# An antibody Fv against a DUF861 domain-containing protein

This site asks a binder to satisfy two kinds of chemistry at once. Its strands present a largely hydrophobic patch with an arginine, while the surrounding loops mix prolines with many acidic side chains. The target is a DUF861 domain-containing protein from an unclassified Mycolicibacterium, and the binder is an antibody Fv. All structures and outcomes here are computed predictions, and none has been checked by experiment.

Target sequence: MKGSAMNVAAGQFRLEDAVLEPFELGPDALISGDPKLEIVALHRTADGTVLAGLFRSTPGEYYVSTPGDEVTLVRKGRLIITADDGSVVDVRSGDVYTLAKGVRYTFKVVEDLEDYFVSSNIDGPAS

Starting Fv: VH: QVQLTESGPGLVAPSQSLSITCTVSGFELYFFSVHWVRQPPGKGLEWLVVIQQAGDTFYNSALKSRLSISKDNSKSQVFLKMNSLQTDDTAMYYCARGDPFAYWGQGTTLTVSS VL: DIELTQSPATLSVTPGDSVSLSCRASQSVGDKLHWYQQKSHESPRLLIKYADELLSGIPSRFSGSGSGTDFTLSINSVETEDFGMYFCQQSKGYPLTFGGGTKLEIK

Predicted complex (target, then binder):
């Protein structure tokens, strides 16, 4: 096993200690409102294909496209997600939602949102 | 400790092409957009292009036909290419993380001269 | 494109003076207006985001105000380290644009 090593130590992240940074919402992405978005990476796998993080948004409506396939736990708030085919989900604290890599969604944040997410298949084929 | 560092050719002849690399550390390219901004000597700042988190790109319309941007998330690198260089493309070229631009590279000078 | 016009082009002051720098947009940018300082041979430094939000680590003598089309950067009691160029930048729409700058220089 020459040329690569696996880190086997377990990691720990205290979400309440996380320091989020402002997340840029490009001008073509905003639909309505004046949402303030924040994000932080908590962990990235050594090969870069999986990333876990924390996301926050105040109320507003905007387009979202993600660099990976997402599985997301809503920790706080309410979010309405509309896909281009017109399908709609309405998620609240305790719900889990998913986003497909490279697909554009419309996010309508109804109540101050905090999400814990895992993004996978980053830099891989579109699913 | 967010850091961005530009590297480029320095001196290029007119009509040639430019390639500049921005290498980043301390943050993930799949979380933050990276922009290119240039500044001719003694002049103001001109925004060129952005590559967004998911790979979407938006260009300064005046330069769109000559510019391209791409990135490699796993190498933490963003690439700027500009074709058909002219002497008035002489400038300092910066990469910067997401607007508003709280983090800038130190810049790399491009001189376009015969 | 949204044009930003900064005035005055040059502002000559003595340390201790208070000054205001103007940025006017050709159309409304809401609060999507940011201010940068640039000293000789350095990269720009973000001072104020979203018209009036002072970045951490920036002295409280800097403040911003305005919305829509008219914006002001104020420096209360200029210090010697404040001399340099000041740029405004809008993020309301692509292309992102900068003002032409105001040079703050010692009288």
């Amino acid at each position: 096993m020459k040329g690569s090593a696996m880190n086997v130590a377990a990691g720990q992240f205290r979400l309440e200690d996380a320091v989020l940074e402002p997340f840029e919402l490009g001008p073509d992405a905003l639909i309505s409102g004046d949402p303030k978005l924040e994000i932080v990476a908590l962990h990235r796998t050594a090969d870069g294909t999986v990333l876990a993080g924390l996301f926050r948004s105040t109320p507003g409506e905007y387009y979202v496209s993600t660099p990976g396939d997402e599985v997301t736990l809503v920790r706080k708030g309410r979010l309405i997600i509309t896909a281009d085919d017109g399908s709609v989900v309405d998620v609240r604290s305790g719900d889990v939602y998913t986003l497909a890599k490279g697909v554009r969604y419309t996010f309508k944040v109804v109540e101050d949102l905090e999400d814990y997410f895992v993004s996978s298949n980053i830099d891989g084929p579109a699913s | 400790q967010v850091q961005l560092t530009e590297s480029g050719p320095g001196l290029v002849a007119p009509s040639q092409s430019l390639s500049i690399t921005c290498t980043v550390s301390g943050f993930e390219l799949y979380f933050f957009s990276v922009h290119w901004v240039r500044q001719p000597p003694g002049k103001g700042l001109e925004w060129l292009v952005v590559i967004q988190q998911a790979g979407d790109t938006f260009y300064n319309s005046a330069l769109k036909s000559r510019l391209s941007i791409s990135k490699d998330n796993s190498k933490s690198q963003v690439f700027l290419k500009m074709n058909s260089l002219q002497t008035d493309d002489t400038a300092m070229y910066y990469c910067a993380r997401g607007d508003p631009f709280a983090y800038w590279g130190q810049g790399t000078t491009l001189t376009v001269s015969s | 494109d949204i044009e930003l016009t900064q005035s005055p082009a040059t502002l000559s002051v003595t340390p201790g003076d208070s000054v205001s720098l103007s940025c006017r947009a050709s159309q409304s940018v809401g609060d999507k207006l940011h201010w940068y300082q640039q000293k000789s041979h350095e990269s720009p430094r973000l001072l104020i985001k979203y018209a009036d939000e002072l970045l951490s680590g920036i002295p409280s003598r800097f403040s911003g105000s305005g919305s829509g089309t008219d914006f002001t950067l104020s420096i209360n009691s200029v210090e010697t380290e404040d001399f340099g160029m000041y740029f405004c930048q809008q993020s309301k729409g692509y292309p992102l644009t900068f003002g032409g700058g105001t040079k703050l220089e010692i009288k």

Numbering runs sequentially along each chain, without an antibody numbering scheme. Each variant is made from, and compared with, the parent sequence, meaning the best design so far.

## The strand patch and the loop around target P27

Heavy-chain F31G replaces a CDR-H1 phenylalanine that rests against target I39, V40, A41, L51 and F117. The variant's predicted engagement with the target fades sharply, and the model cannot place the Fv reliably. Glycine removes the entire side chain and frees the backbone, either of which may unsettle the loop.

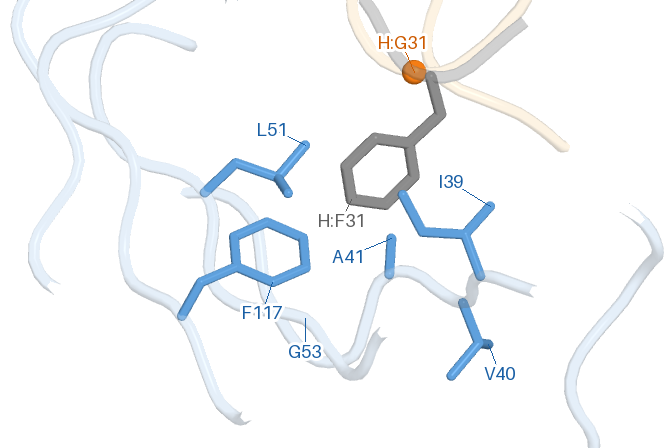
Heavy-chain F31G overlaid on the parent pose near target I39, L51 and F117, with the old side chain gray, the new one orange and target residues blue. These views use one predicted model apiece and draw its polar contacts as dashes; some don't hold up in repeat predictions, and the text doesn't count them.

Light-chain Y94P alters a CDR-L3 tyrosine lying against target P27 and D28. For binding, the replacement is predicted to be harmful, and no dependable pose emerges. Aromatic rings stack well on proline, so losing that surface may matter, as may the new backbone constraint.

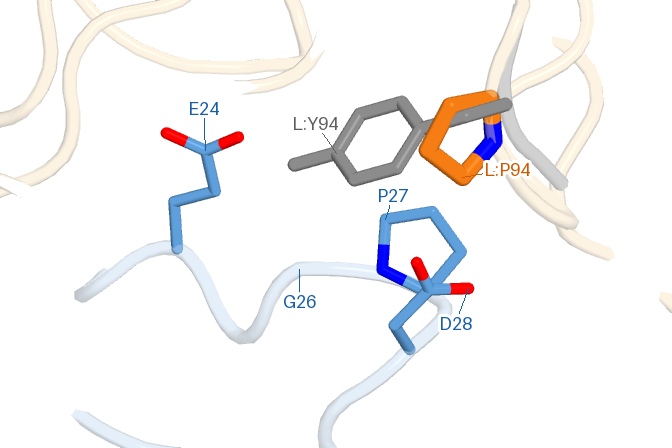
Light-chain Y94P overlaid on the parent pose beside target P27 and D28.

Heavy-chain Q52L changes a CDR-H2 glutamine that only grazes target G26. If it is made, binding is likely to be poorer. The docking becomes uncertain, perhaps because leucine cannot hydrogen-bond with water or the polar target loop.

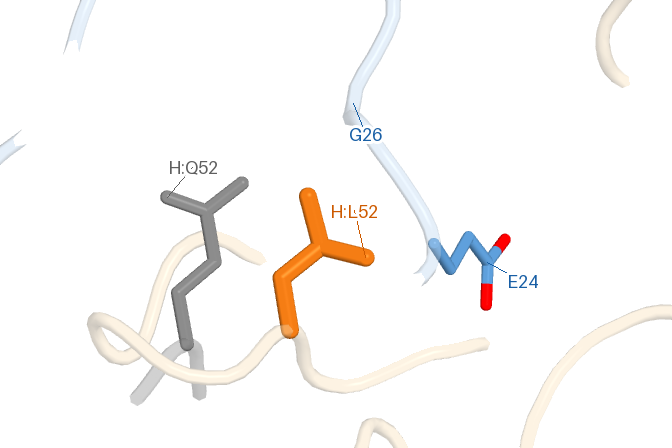
Heavy-chain Q52L near target E24 and G26.

The next variant combines heavy-chain Y30R + Y103P with light-chain G93Y. Y30 hydrogen-bonds to target R44 and the G48 backbone, and packs against R44, L51, P67 and I122. Y103 has no stable target contact, and G93 brushes target P27. With all three adopted, the Fv is expected to bind far more loosely, and its position is unresolved. An arginine near target R44 could be repelled, but the other replacements could equally distort their loops.

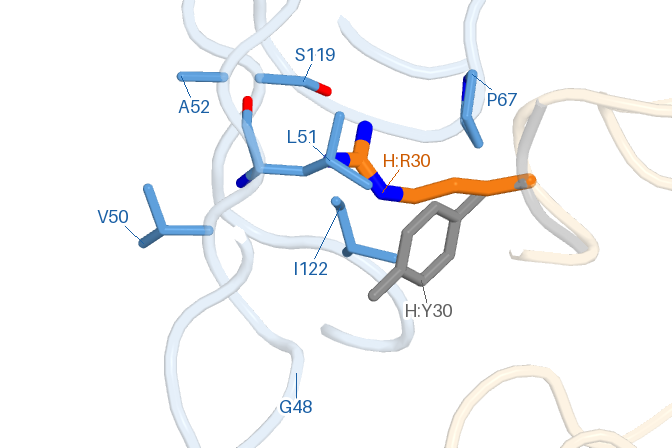
Heavy-chain Y30R overlaid on the parent pose near target G48, L51, P67 and I122.

Light-chain Y94R returns to the tyrosine on target P27 and D28. Its predicted binding falls far short of the parent's, with no trustworthy pose. Although arginine could in principle pair with D28, this result and the proline one suggest that the ring is more useful.

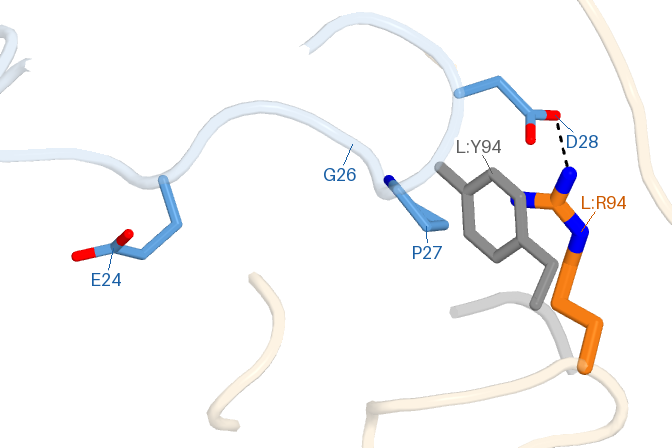
Light-chain Y94R beside target P27 and D28.

Heavy-chain D99I replaces a CDR-H3 aspartate in marginal contact with target E24. Under this variant, the modelled interaction is favored. Isoleucine lightly touches target E24, G26 and P27, so the gain may owe more to removing a negative charge beside E24 than to packing. D99I joins the parent sequence.

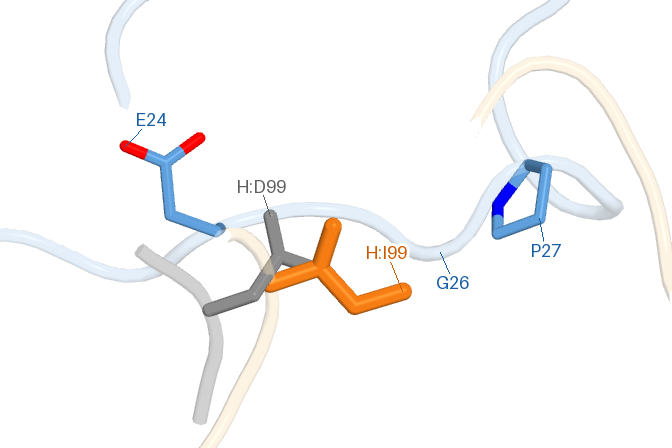
Heavy-chain D99I next to target E24, G26 and P27.

## CDR-H1 and the target strands

Heavy-chain F31T puts a small, branched side chain in place of the ring on target I39, V40, A41, L51 and F117. Predicted engagement intensifies. Threonine keeps only I39, but heavy-chain F32 now reaches target F23, which heavy-chain Q53 releases, and light-chain Y94 gains a hydrogen bond to target D28. The smaller residue may let the Fv settle differently. The ring is evidently dispensable, so the glycine result more likely reflects flexibility or having no side chain at all. F31T is carried forward.

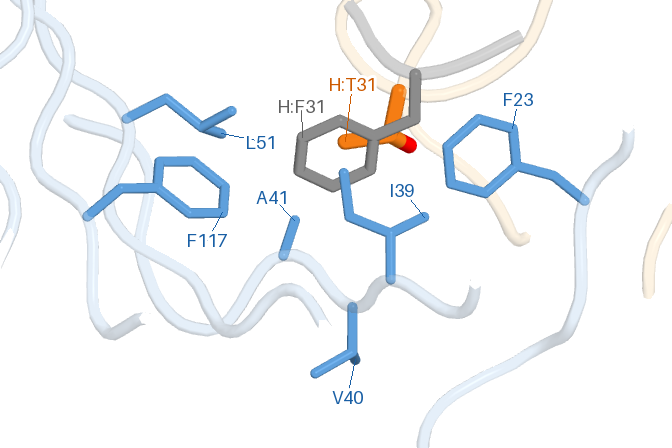
Heavy-chain F31T with target F23, I39, L51 and F117.

Heavy-chain Y30T + T31N + Q52E follows. In the current parent, Y30 contacts target R44, L51 and I122 and hydrogen-bonds to the G48 backbone, T31 rests on target I39, and Q52 hydrogen-bonds to target D28. For binding, the combination is predicted to be beneficial.

T30 now sits against target P67 and I122, N31 retains I39, and E52 merely skims G26. The hydrogen bonds to target D28 from heavy-chain position 52 and light-chain Y94 disappear, as does a contact between heavy-chain D72 and target P125. These contacts do not explain the gain, and no single replacement can be credited. All three enter the parent sequence.

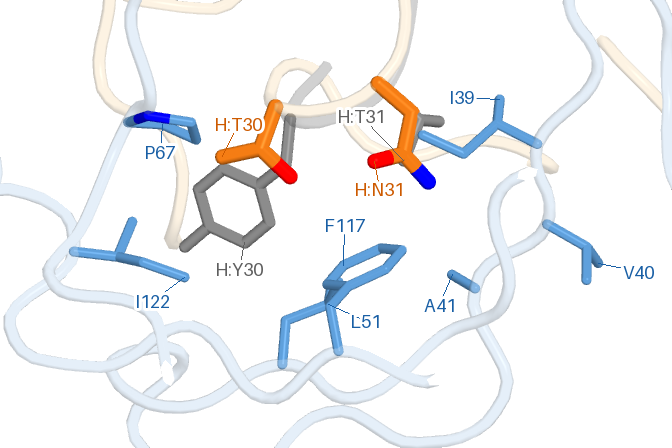
Heavy-chain Y30T + T31N near target I39, P67 and I122.

## The acidic loops and their neighbors

Light-chain K32F replaces a CDR-L1 lysine at the fringe of target D34. If it is made, binding is likely to be much poorer, and the model finds no convincing arrangement. Lysine can attract acidic residues without close contact, a benefit phenylalanine presumably loses.

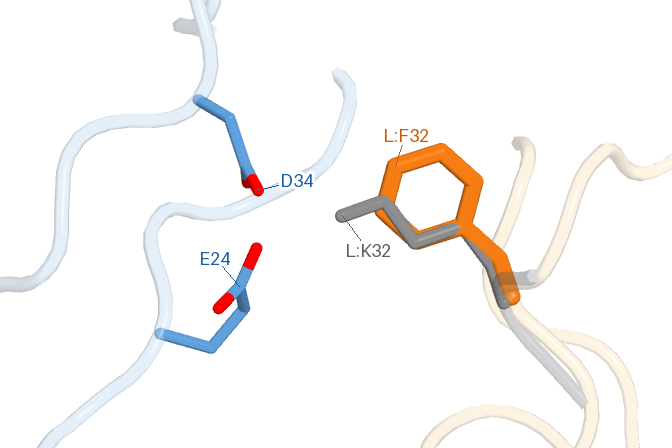
Light-chain K32F overlaid on the parent pose near target E24 and D34.

Heavy-chain F32V + A54N + F58H changes three packing residues: F32 lies on target E21, F23 and I39, A54 on S65 and T66, and F58 on D28. With these adopted, the Fv is predicted to bind much more loosely and lacks a reliable pose. Valine may leave a gap, asparagine may crowd its neighbors, and histidine makes the ring more polar, but their effects cannot be separated.

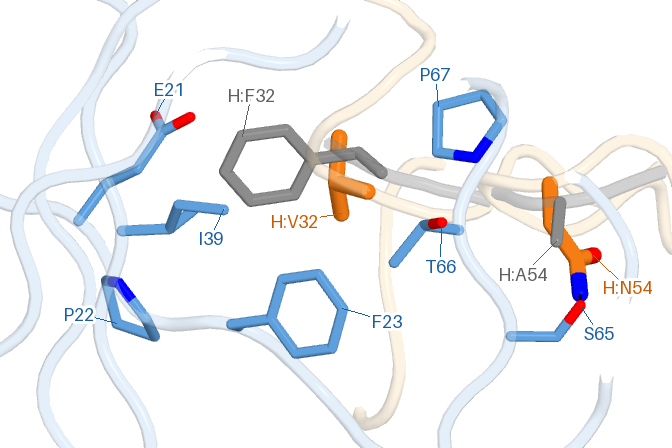
Heavy-chain A54N + F32V with target E21, F23, I39, S65 and T66.

Heavy-chain F32I + F58I + I99S changes the same two phenylalanines, along with the isoleucine that skirts target E24 through P27. The variant's modelled binding greatly underperforms the parent's, and its docking is undetermined. Branched aliphatic groups may substitute poorly for flat rings, though the serine could also contribute.

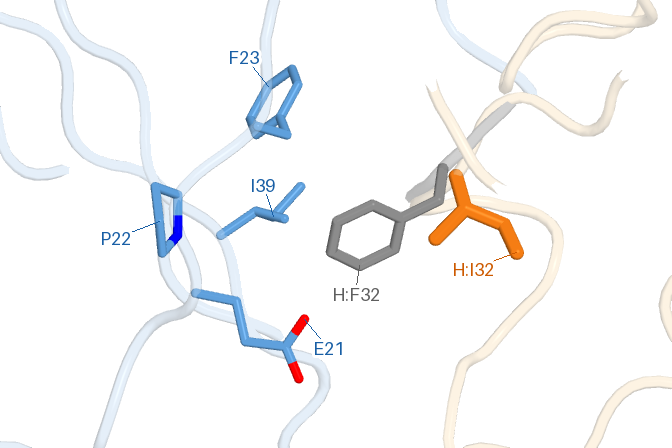
Heavy-chain F32I overlaid on the parent pose beside target E21, F23 and I39.

Light-chain L96A shortens a CDR-L3 leucine with only a glancing contact to target P27. Under this variant, the predicted interaction is strongly disfavored. Alanine makes no lasting target contact, while heavy-chain A54 and D72 pick up target P67 and P125, respectively. The direct loss seems too small to explain the result, and leucine may instead support the junction between the two antibody chains.

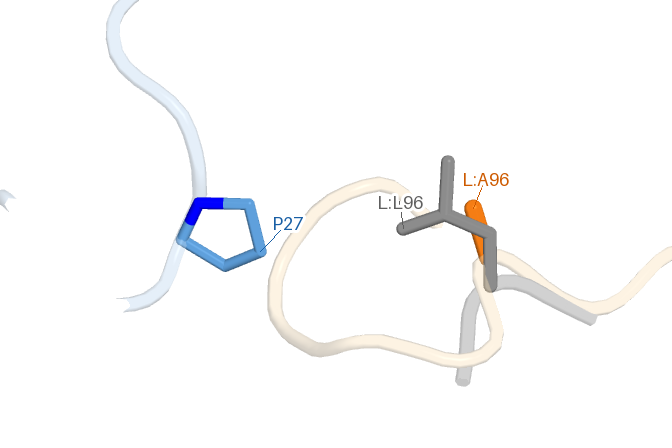
Light-chain L96A near target P27.

Heavy-chain F58L changes only the CDR-H2 ring against target D28. Engagement likely fades severely, leaving no credible pose. Since leucine is also hydrophobic, the ring's shape or size probably matters. A change here could account for both triple variants that include position 58, leaving the importance of heavy-chain F32 unsettled.

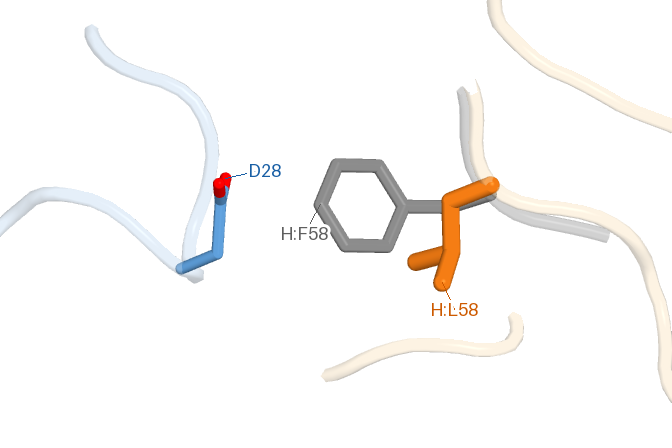
Heavy-chain F58L overlaid on the parent pose beside target D28.

## The rim around target G26 and P27

Light-chain K92Q neutralizes a CDR-L3 lysine that just reaches target P27. For binding, it is predicted to be very harmful, and the complex is no longer well defined. So slight a contact explains little, but losing positive charge near an acidic surface would fit the light-chain K32F result.

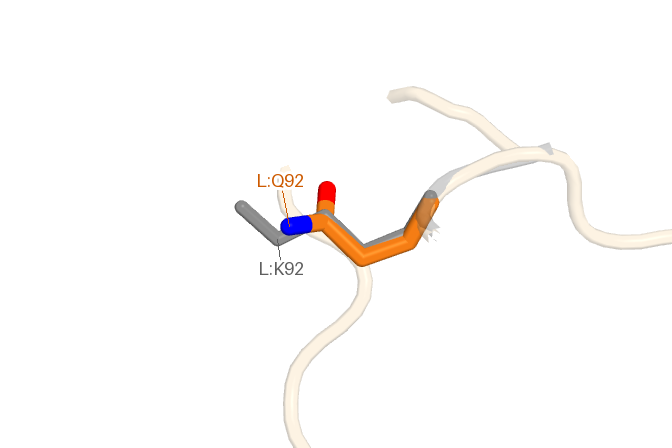
Light-chain K92Q overlaid on the parent pose, with no target residue close enough to be drawn.

Another variant joins heavy-chain E52L with light-chain K92Q + G93E. E52 grazes target G26, and the other two brush target P27. If these replacements are made, binding is likely to be far poorer, again without a settled pose. K92Q alone could suffice, although leucine at position 52 also fared poorly earlier and G93E adds negative charge near an acidic loop.

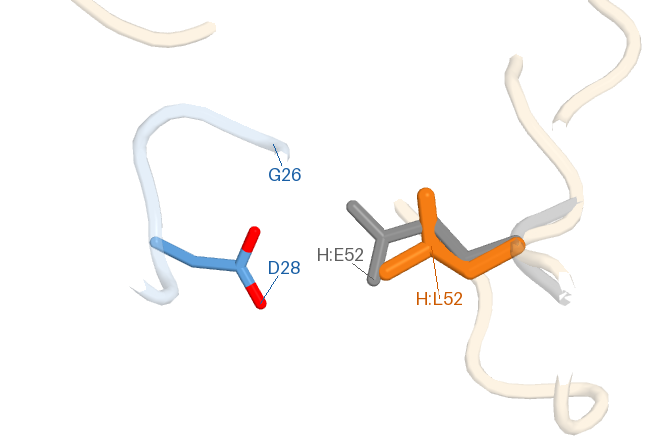
Heavy-chain E52L overlaid on the parent pose near target G26 and D28.

Heavy-chain I99L swaps the isoleucine skirting target E24, L25, G26 and P27 for its isomer. With it, the Fv is expected to bind about as before. Leucine keeps light contact with all but G26, suggesting that exact branching matters little. The parent sequence retains isoleucine.

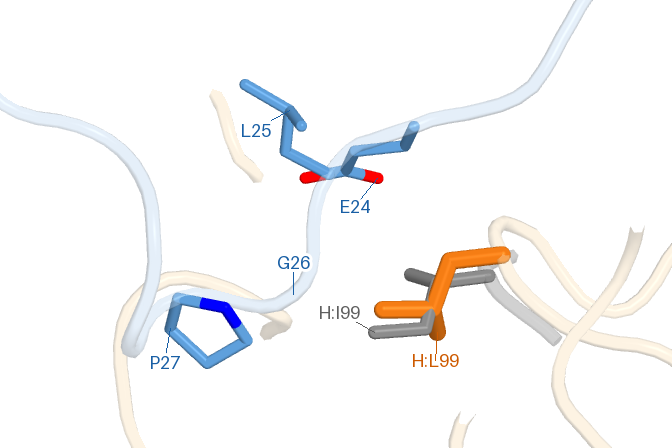
Heavy-chain I99L alongside target E24, L25, G26 and P27.

## What the target wants from a binder

The best design carries heavy-chain Y30T + F31N + Q52E + D99I and an unchanged light chain. Its predicted binding is far better than that of the starting Fv, with moderate confidence in the modelled interface.

Final Fv: VH: QVQLTESGPGLVAPSQSLSITCTVSGFELTNFSVHWVRQPPGKGLEWLVVIEQAGDTFYNSALKSRLSISKDNSKSQVFLKMNSLQTDDTAMYYCARGIPFAYWGQGTTLTVSS VL: DIELTQSPATLSVTPGDSVSLSCRASQSVGDKLHWYQQKSHESPRLLIKYADELLSGIPSRFSGSGSGTDFTLSINSVETEDFGMYFCQQSKGYPLTFGGGTKLEIK

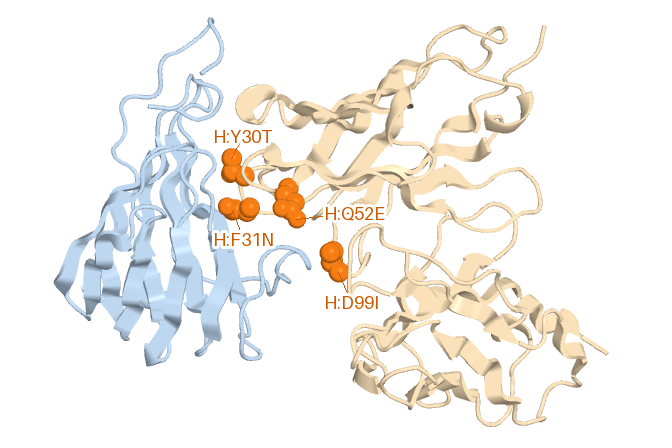
The final complex, with the target pale blue, the binder pale orange and side chains that differ from the start as orange spheres.

The predictions favor aromatic rings at heavy-chain 58 and light-chain 94, against target D28 and the P27–D28 pair, respectively. They favor small polar residues at heavy-chain 31, on target I39, and an uncharged aliphatic residue at heavy-chain 99, near target E24. Threonine at heavy-chain 30 and glutamate at 52 are supported only as part of a combination. Light-chain K32, K92 and L96 appear worth keeping despite their faint contacts.

The rest of the modelled interface includes salt bridges from heavy-chain E28 to target R44 and from heavy-chain R97 to target E21. Light-chain Y50 hydrogen-bonds to target E24, and heavy-chain framework N73 and S74 to target D123. Heavy-chain F32 covers target E21, F23 and I39, while heavy-chain A54 meets target S65 and T66. None of these positions is tested alone, nor is heavy-chain D72, whose charge sits close to the like charge of target D123.

The predictions argue against glycine at heavy-chain 31, leucine at heavy-chain 52, aspartate at heavy-chain 99, removing the rings beside target D28, shortening light-chain L96, and neutralizing the light-chain lysines at the edge of this acidic site.